Antibody substitutions against the MGS-like domain of carbamoyl phosphate synthase

Target sequence: IKVPQYGNVLFTVADADKAEAINLAKRFNNLGFALFATSGTGAHFAEQNLPVDILDKIAESDNNSVAALRSQRLQVVINTTQADDRAESDGRLIRNAAIENAVPLFTALDTVSAFLDVLESRSFTVNEMK

Starting antibody Fv: VH: QVQLVQSGAEVKKPGASVKVSCKASGYSFDFYQINWMRQAPGQGLEWMGWIMPVLDFATYADKFQGRVTFTLDTSISTAYMELSRLRSDDTAVYYCARADFQLGGLLDYWGQGTLVTVSS VL: DVVMTQSPLSLPVTLGQPASISCRSSQSLVVSNGVNLLHWYLQKPGQSPQLLIYLASNRASGVPDRFSGSGSGTDFTLKISRVEAEDVGVYYCMQSFQIRPTFGQGTKLEIK

Here is the predicted structure of the unmutated complex.
Amino acid sequence: IKVPQYGNVLFTVADADKAEAINLAKRFNNLGFALFATSGTGAHFAEQNLPVDILDKIAESDNNSVAALRSQRLQVVINTTQADDRAESDGRLIRNAAIENAVPLFTALDTVSAFLDVLESRSFTVNEMK
Amino acid sequence: QVQLVQSGAEVKKPGASVKVSCKASGYSFDFYQINWMRQAPGQGLEWMGWIMPVLDFATYADKFQGRVTFTLDTSISTAYMELSRLRSDDTAVYYCARADFQLGGLLDYWGQGTLVTVSS
Amino acid sequence: DVVMTQSPLSLPVTLGQPASISCRSSQSLVVSNGVNLLHWYLQKPGQSPQLLIYLASNRASGVPDRFSGSGSGTDFTLKISRVEAEDVGVYYCMQSFQIRPTFGQGTKLEIK
């Protein structure tokens, strides 16, 4: 039986959270998820040799996070906000697009870690797939 | 063993509301979406929306927005679907089903269905 | 939303003969590792839908090997090599490529 790909995960996290987000992204990648990120988060991921598709700023191209959310191709969005987050930031637009398009949105990294614990425990089981 | 057990059949008048329960067992309730579908007599399956307990977040198909509400009682691993302002064309069998992200959102376990009949 | 189109919608079959059901999607259902997020369900008379084939080609637990699924991208096929009386019901394809799943119209399989 083929190992299923779980889908596409978008990371867009505050600077303070980027180090922790790298560890979570590695866990998603090990499970078979494709990683997407906004430019700042994606640069950090790329520095750690994670395969990541970096999505452009919303104003700069059609290859942006809002377009990806509207296509319903993203299964999970992981977004954390900086203390000074502004209403017109790309982060806020991305959160609103996730809600509007019914894409699951995690805003706390410890919840993401718990979610991954569940997924990994199922993937760790040696099923009769051999 | 994963199991979804739904509440019994309901007969309602137009304008009323109905609340269908879906009790889950055999798995970690918080981390799987519960999807709701309906099937009018002789018709195909229609997706109504889902709720994800860990996020306490629900989304609804556009057709049902404003008339349907999904809620949870996590202490008894139960999801609820409430449909209001019932019309005769809401007569259908209503199903809950679990989505499994590990298999790309597959609806792998289904409840037995709940017939809701709306007649004057 | 992804539109799923089944053909035929009604499928009368002689007992013991093969049957084939087509499902087409309005966009590709394949993800980057080659997996297709397309599933088949059987709803027997008076029952809830039950999973038959997942990820285009994998049989669910307890499903006889006379059922097979194939296809990739936008074109998918469910085959029954020898139809038995217990195979009567409505077959649905469903995509989970998007987080809002959509179903085909259903194919009603009946014994002639």

The target is the MGS-like domain of the carbamoyl phosphate synthase large chain from Leuconostoc citreum. The site combines helical residues, including Leu31, Phe115, Val118, Leu119 and Arg122, with loops around Tyr6, Phe33, Gln72 and Pro104. All structures and binding effects described here are computed predictions, not laboratory measurements.

Antibody residues carry HC or LC for the heavy or light chain, and residues without a prefix belong to the target. Numbering is sequential along each chain.

Round 1 makes the substitution HC Phe31Val in CDR-H1, which comes out ahead of the start in the prediction. The phenylalanine lies against Ala114, Phe115 and Val118, whereas the valine touches Val118 and Arg122. The antibody shifts, bringing HC Val54 onto Phe115 and Val118 and HC Leu55 onto Phe115. HC Met52 leaves Pro104, and HC Arg98 is no longer near the like-charged Arg122. The smaller side chain may let CDR-H2 settle against the helix. The substitution is carried forward.

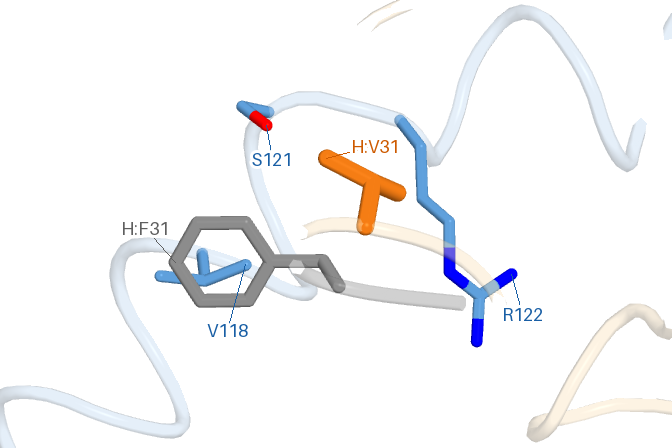
HC Phe31Val near Val118 and Arg122, with the old binder laid onto the new pose, the old side chain gray, the new one orange and target residues blue. In every panel, a dashed line is a polar contact in that particular model; the text follows the consensus of the predictions, so the two can differ.

Round 2 tries HC Phe101Ile in CDR-H3 and falls behind the best design so far. The ring reaches Phe33, Gln75, Val76 and Phe115, while isoleucine keeps Phe33 and picks up Tyr6. Both are hydrophobic, so the difference probably lies in shape and reach. The phenylalanine stays.

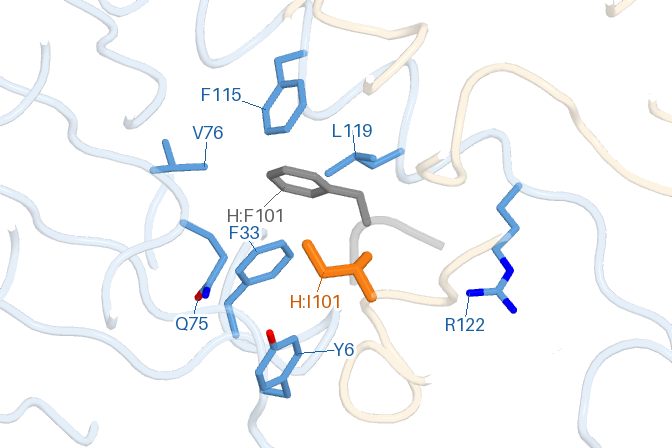
HC Phe101Ile among Tyr6, Phe33, Gln75, Val76 and Phe115.

Round 3 pairs HC Val31Trp with HC Val54Tyr, and the prediction puts the pair far behind. Between them, the valines cover Phe115, Val118 and Arg122. With both enlarged, the antibody cannot be placed reliably. Crowding against the helix is plausible, though neither substitution can be blamed alone, and both are dropped.

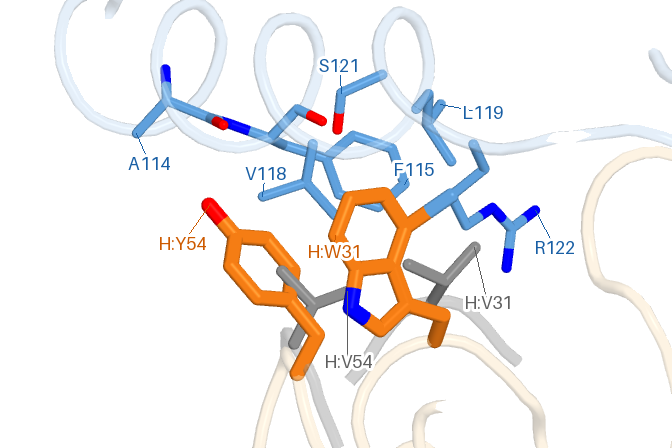
HC Val31Trp and HC Val54Tyr beside Phe115, Val118 and Arg122.

In round 4, LC Ser32His and LC Tyr54Lys together come out about level with the best design so far. Neither original residue holds a steady contact in this pose. The CDR-L1 histidine reaches Ala34, while the framework lysine finds no consistent partner. An added contact need not improve a design, and neither change is kept.

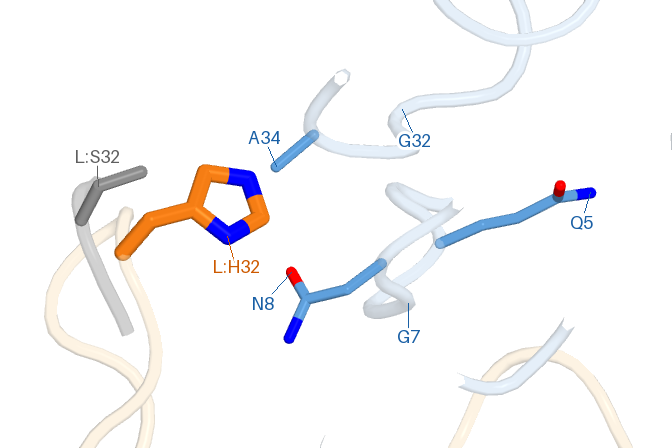
LC Ser32His near Gln5, Asn8 and Ala34.

Round 5 tests HC Leu55Tyr in CDR-H2, which lands far behind in the prediction. Leucine fits against Pro104, Phe106 and Phe115, and the variant has no trustworthy pose. This nonpolar patch may have trouble accommodating a longer, rigid side chain tipped with a hydroxyl. Leucine remains.

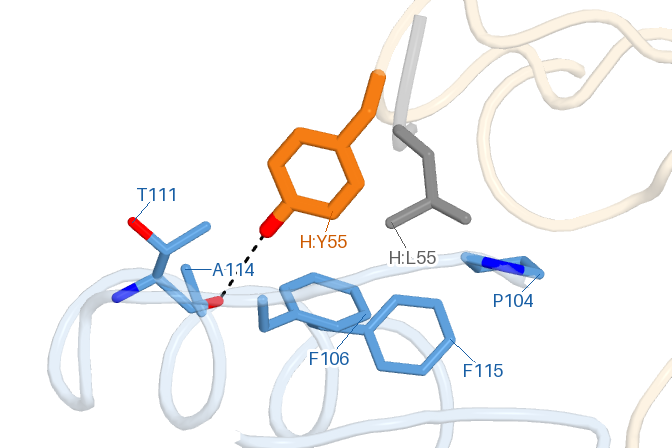
HC Leu55Tyr beside Pro104, Phe106 and Phe115.

Round 6 makes HC Phe57Met in the same loop and comes out far behind. The ring rests along Ala102, Val103 and Pro104, but with methionine the antibody's placement is uncertain. A flexible chain may be a poor replacement for a flat face on this stretch of target loop, so the substitution is set aside.

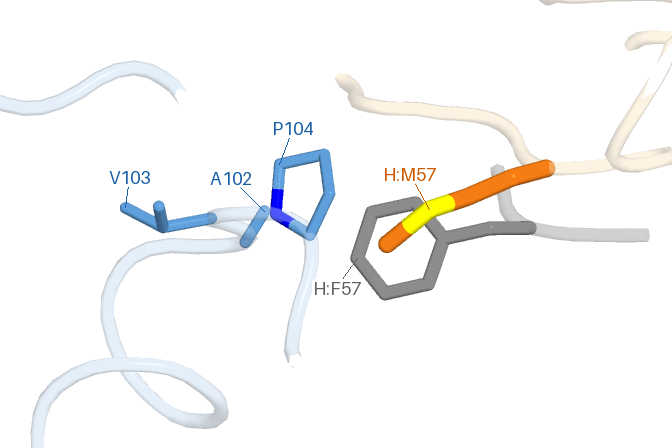
HC Phe57Met beside Ala102, Val103 and Pro104.

Round 7 combines HC Asp30Trp and HC Leu55Phe, finishing far behind in the prediction. Beforehand, the CDR-H1 aspartate only grazes Val118 and the leucine occupies its nonpolar patch. Afterward there is no dependable pose. Taken with round 5, this suggests that rings fit poorly at HC position 55, although the tryptophan could also be responsible. Neither is kept.

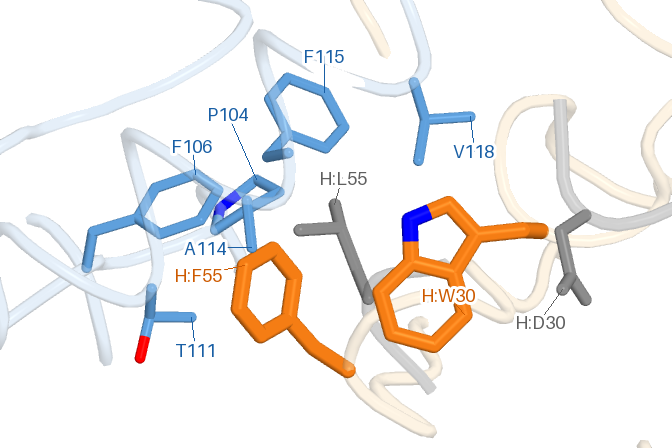
HC Leu55Phe and HC Asp30Trp with Pro104, Phe106, Phe115 and Val118.

Round 8 introduces HC Gln102Leu in CDR-H3, and it comes out ahead. Glutamine touches Leu31 and Phe33 and hydrogen-bonds to the Leu31 backbone. Leucine gives up that bond, keeps both neighbors and adds Arg122, whose long stem offers nonpolar surface. Elsewhere, HC Tyr32 gains a hydrogen bond to Arg122, the LC Arg100 backbone gains one to Gln72, and HC Phe101 reaches Leu119, while HC Trp50 leaves Pro104. A better hydrophobic match seems to outweigh the lost bond, and this becomes the best design so far.

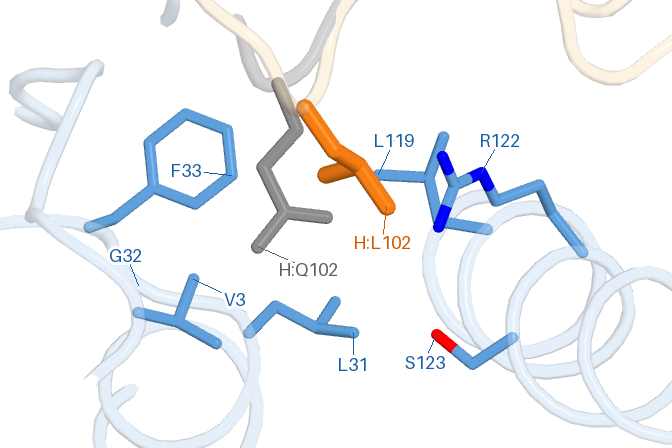
HC Gln102Leu among Leu31, Phe33, Leu119 and Arg122.

With HC Phe101Lys, round 9 drops far behind in the prediction. The ring now contacts Phe33, Gln75, Val76, Phe115 and Leu119, and the lysine variant yields no reliable arrangement. Burying a charge in such largely nonpolar surroundings is probably costly. Phenylalanine is retained.

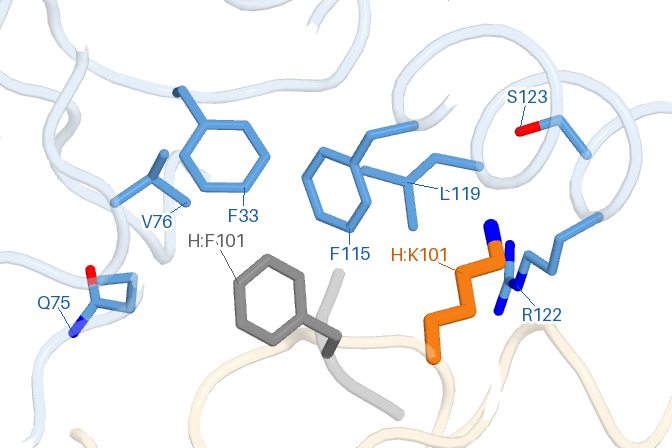
HC Phe101Lys laid onto the earlier design's pose, near Phe33, Val76, Phe115 and Leu119.

Round 10 tries LC Val35Ile in CDR-L1 and roughly ties the best design so far. Either side chain rests on Tyr6, so the extra carbon appears to add little. Valine stays.

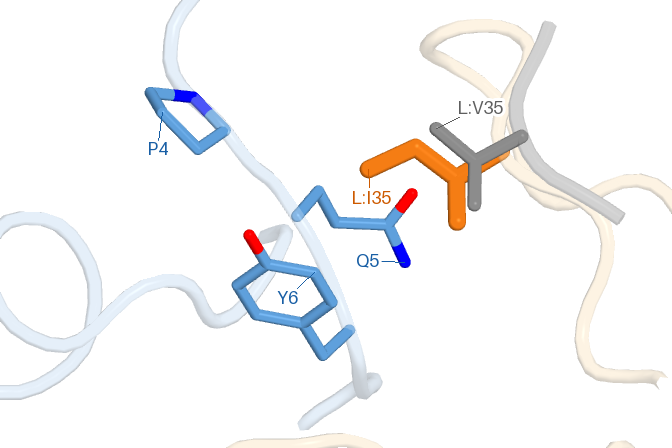
LC Val35Ile beside Pro4, Gln5 and Tyr6.

Round 11 joins HC Met52Trp to HC Ala99Met, and the pair moves ahead in the prediction. In CDR-H2, tryptophan keeps the old contact with Phe115 and extends to Gln75 and Leu119. In CDR-H3, the new methionine reaches Tyr6, where alanine has no steady partner. HC Phe101 trades Gln75, Val76 and Phe115 for Tyr6, while LC Leu55 meets Pro4 and LC Ile99 meets Gln75. The larger residues may fill the interface more completely, but their contributions cannot be separated. Both are carried forward.

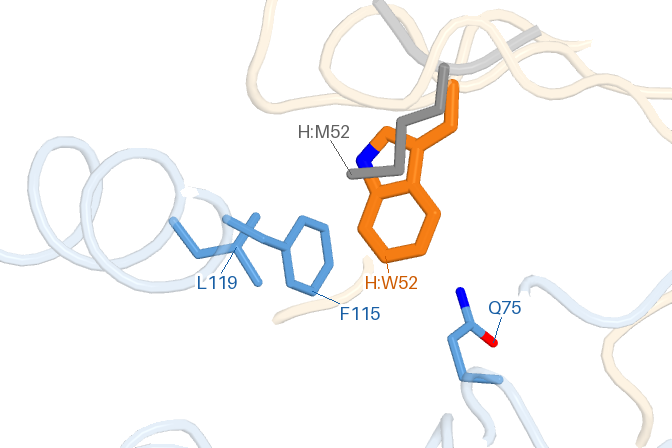
HC Met52Trp with Gln75, Phe115 and Leu119.

Round 12 makes HC Tyr32Lys and LC Ser61Arg, ending far behind the best design so far. The CDR-H1 tyrosine lies against Arg122 and hydrogen-bonds to it. Lysine forms a salt bridge with Glu128 but puts a positive charge near Arg122. In CDR-L2, arginine touches Lys130, where serine has no steady contact, and LC Arg100 loses its hydrogen bond to Gln72. Charge repulsion is a likely contributor, possibly at both positions. The pair is dropped.

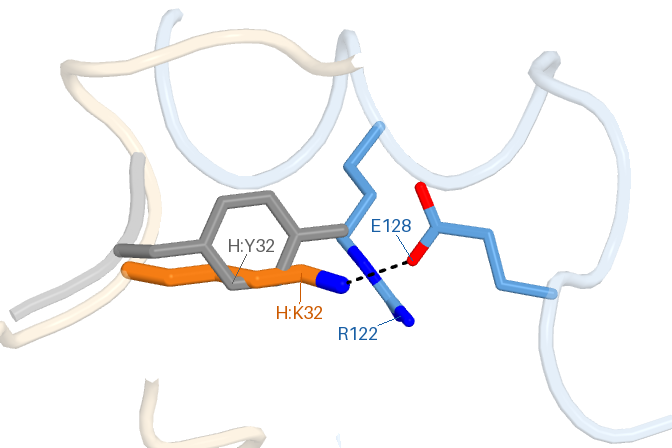
HC Tyr32Lys with Arg122 and Glu128.

Round 13 tests HC Tyr32Trp with LC Tyr54Ser, and the prediction is about even. Tryptophan still lies against Arg122, although the hydrogen bond is gone, as is the salt bridge from HC Asp100 to that arginine. The serine loses only a faint touch on Ile1. A ring against Arg122 may matter more than these polar bonds, but neither substitution is adopted.

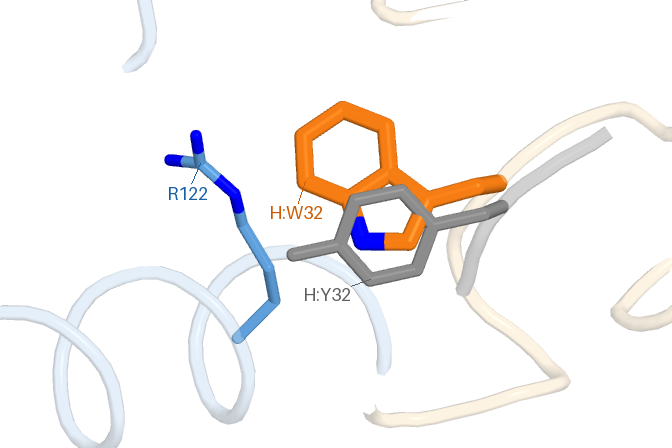
HC Tyr32Trp beside Arg122.

In round 14, LC Ser61Gln leaves the standing essentially unchanged. Neither residue engages the target steadily, and a new contact between HC Val31 and Leu119 brings no evident benefit. Serine remains.

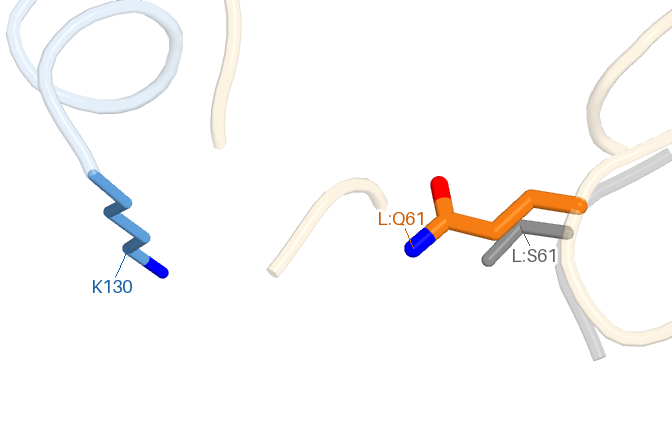
LC Ser61Gln near Lys130.

Round 15 couples HC Met99Tyr with LC Val31Glu and comes out level in the prediction. Tyrosine only brushes Tyr6, where methionine sits against it. The CDR-L1 glutamate exchanges valine's contact with Gln5 for a salt bridge to Arg73. HC Phe101 swaps Leu119 for Gln75, HC Leu102 leaves Leu31, and LC Ser32 loses a hydrogen bond to Gln5. Gains and losses may cancel, and the pair is not kept.

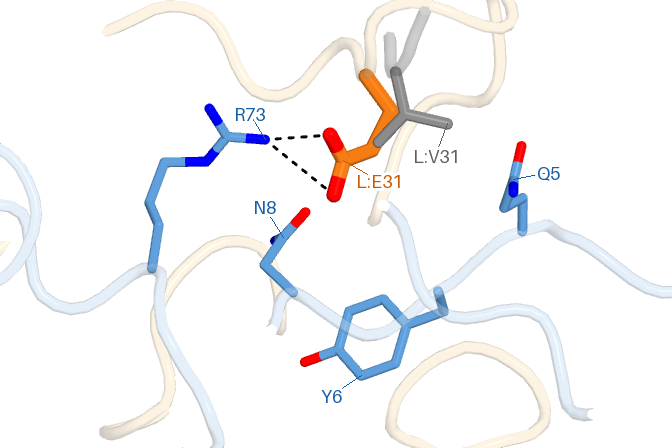
LC Val31Glu near Gln5, Tyr6 and Arg73.

Round 16 brings HC Trp52Phe and HC Met99Ser, which together come out behind. Phenylalanine holds Phe115 but misses Gln75 and Leu119, and serine loses Tyr6. HC Phe101 returns from Tyr6 to Gln75, Val76 and Phe115, and the hydrogen bond from LC Arg100 to Gln72 disappears. This largely reverses round 11, supporting the idea that bulk helps at one or both positions. The larger residues stay.

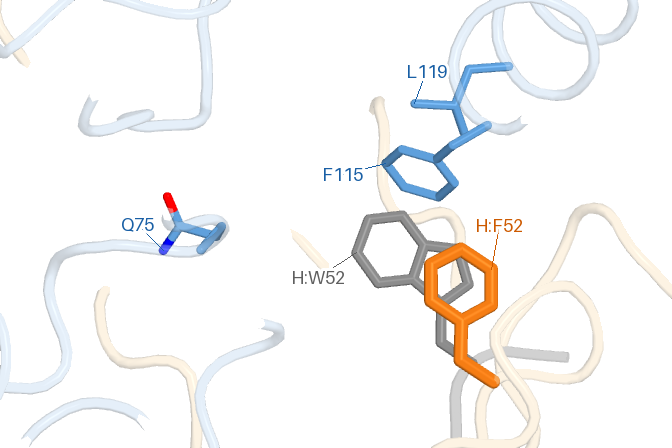
HC Trp52Phe with Gln75, Phe115 and Leu119.

Round 17 tries LC Gln98Thr in CDR-L3, and the prediction places it behind. Both residues touch Gln72, but only glutamine hydrogen-bonds to the Ser71 backbone. Threonine is probably too short to span the gap, and glutamine is retained.

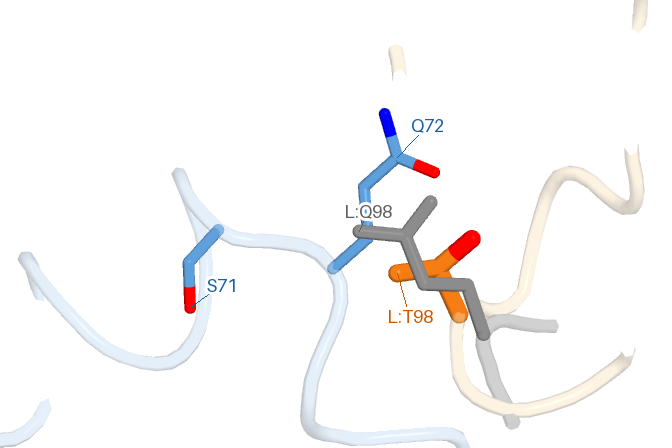
LC Gln98Thr beside Ser71 and Gln72.

The best design overall is the one from round 11, carrying HC Phe31Val, HC Met52Trp, HC Ala99Met and HC Gln102Leu. It comes out far ahead of the start in the prediction, with a confidently modelled interface.

Final sequence: VH: QVQLVQSGAEVKKPGASVKVSCKASGYSFDVYQINWMRQAPGQGLEWMGWIWPVLDFATYADKFQGRVTFTLDTSISTAYMELSRLRSDDTAVYYCARMDFLLGGLLDYWGQGTLVTVSS VL: DVVMTQSPLSLPVTLGQPASISCRSSQSLVVSNGVNLLHWYLQKPGQSPQLLIYLASNRASGVPDRFSGSGSGTDFTLKISRVEAEDVGVYYCMQSFQIRPTFGQGTKLEIK

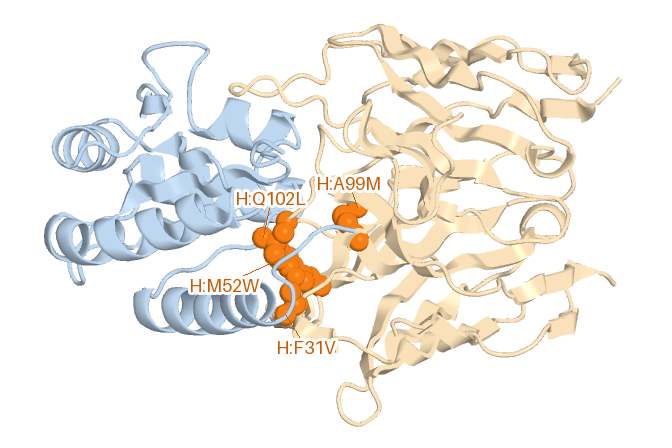
The whole final complex, with the target pale blue, the binder pale orange and side chains that differ from the start as orange spheres.

Against this target, the predictions favor a hydrophobic heavy-chain surface with closely matched side-chain sizes. Aliphatic HC Val31, HC Val54 and HC Leu55 suit the region around Phe115 and Val118. Rings are preferred at HC Phe57, along Ala102 to Pro104, and at HC Phe101, beside Phe33. HC Leu102 suits the space by Leu31, and HC Trp52 and HC Met99 are favored as a pair.

Around that core, the predictions favor an aromatic residue at HC position 32 against Arg122 and the reach of LC Gln98 toward the Ser71 backbone. Modest changes at LC positions 35 and 61 make little difference. The changes to avoid are a charge or a smaller branched residue at HC position 101, loss of the ring at HC position 57 and tyrosine at HC position 55. Paired substitutions also argue against large rings at HC positions 31 and 54 together, and against a positive charge facing Arg122.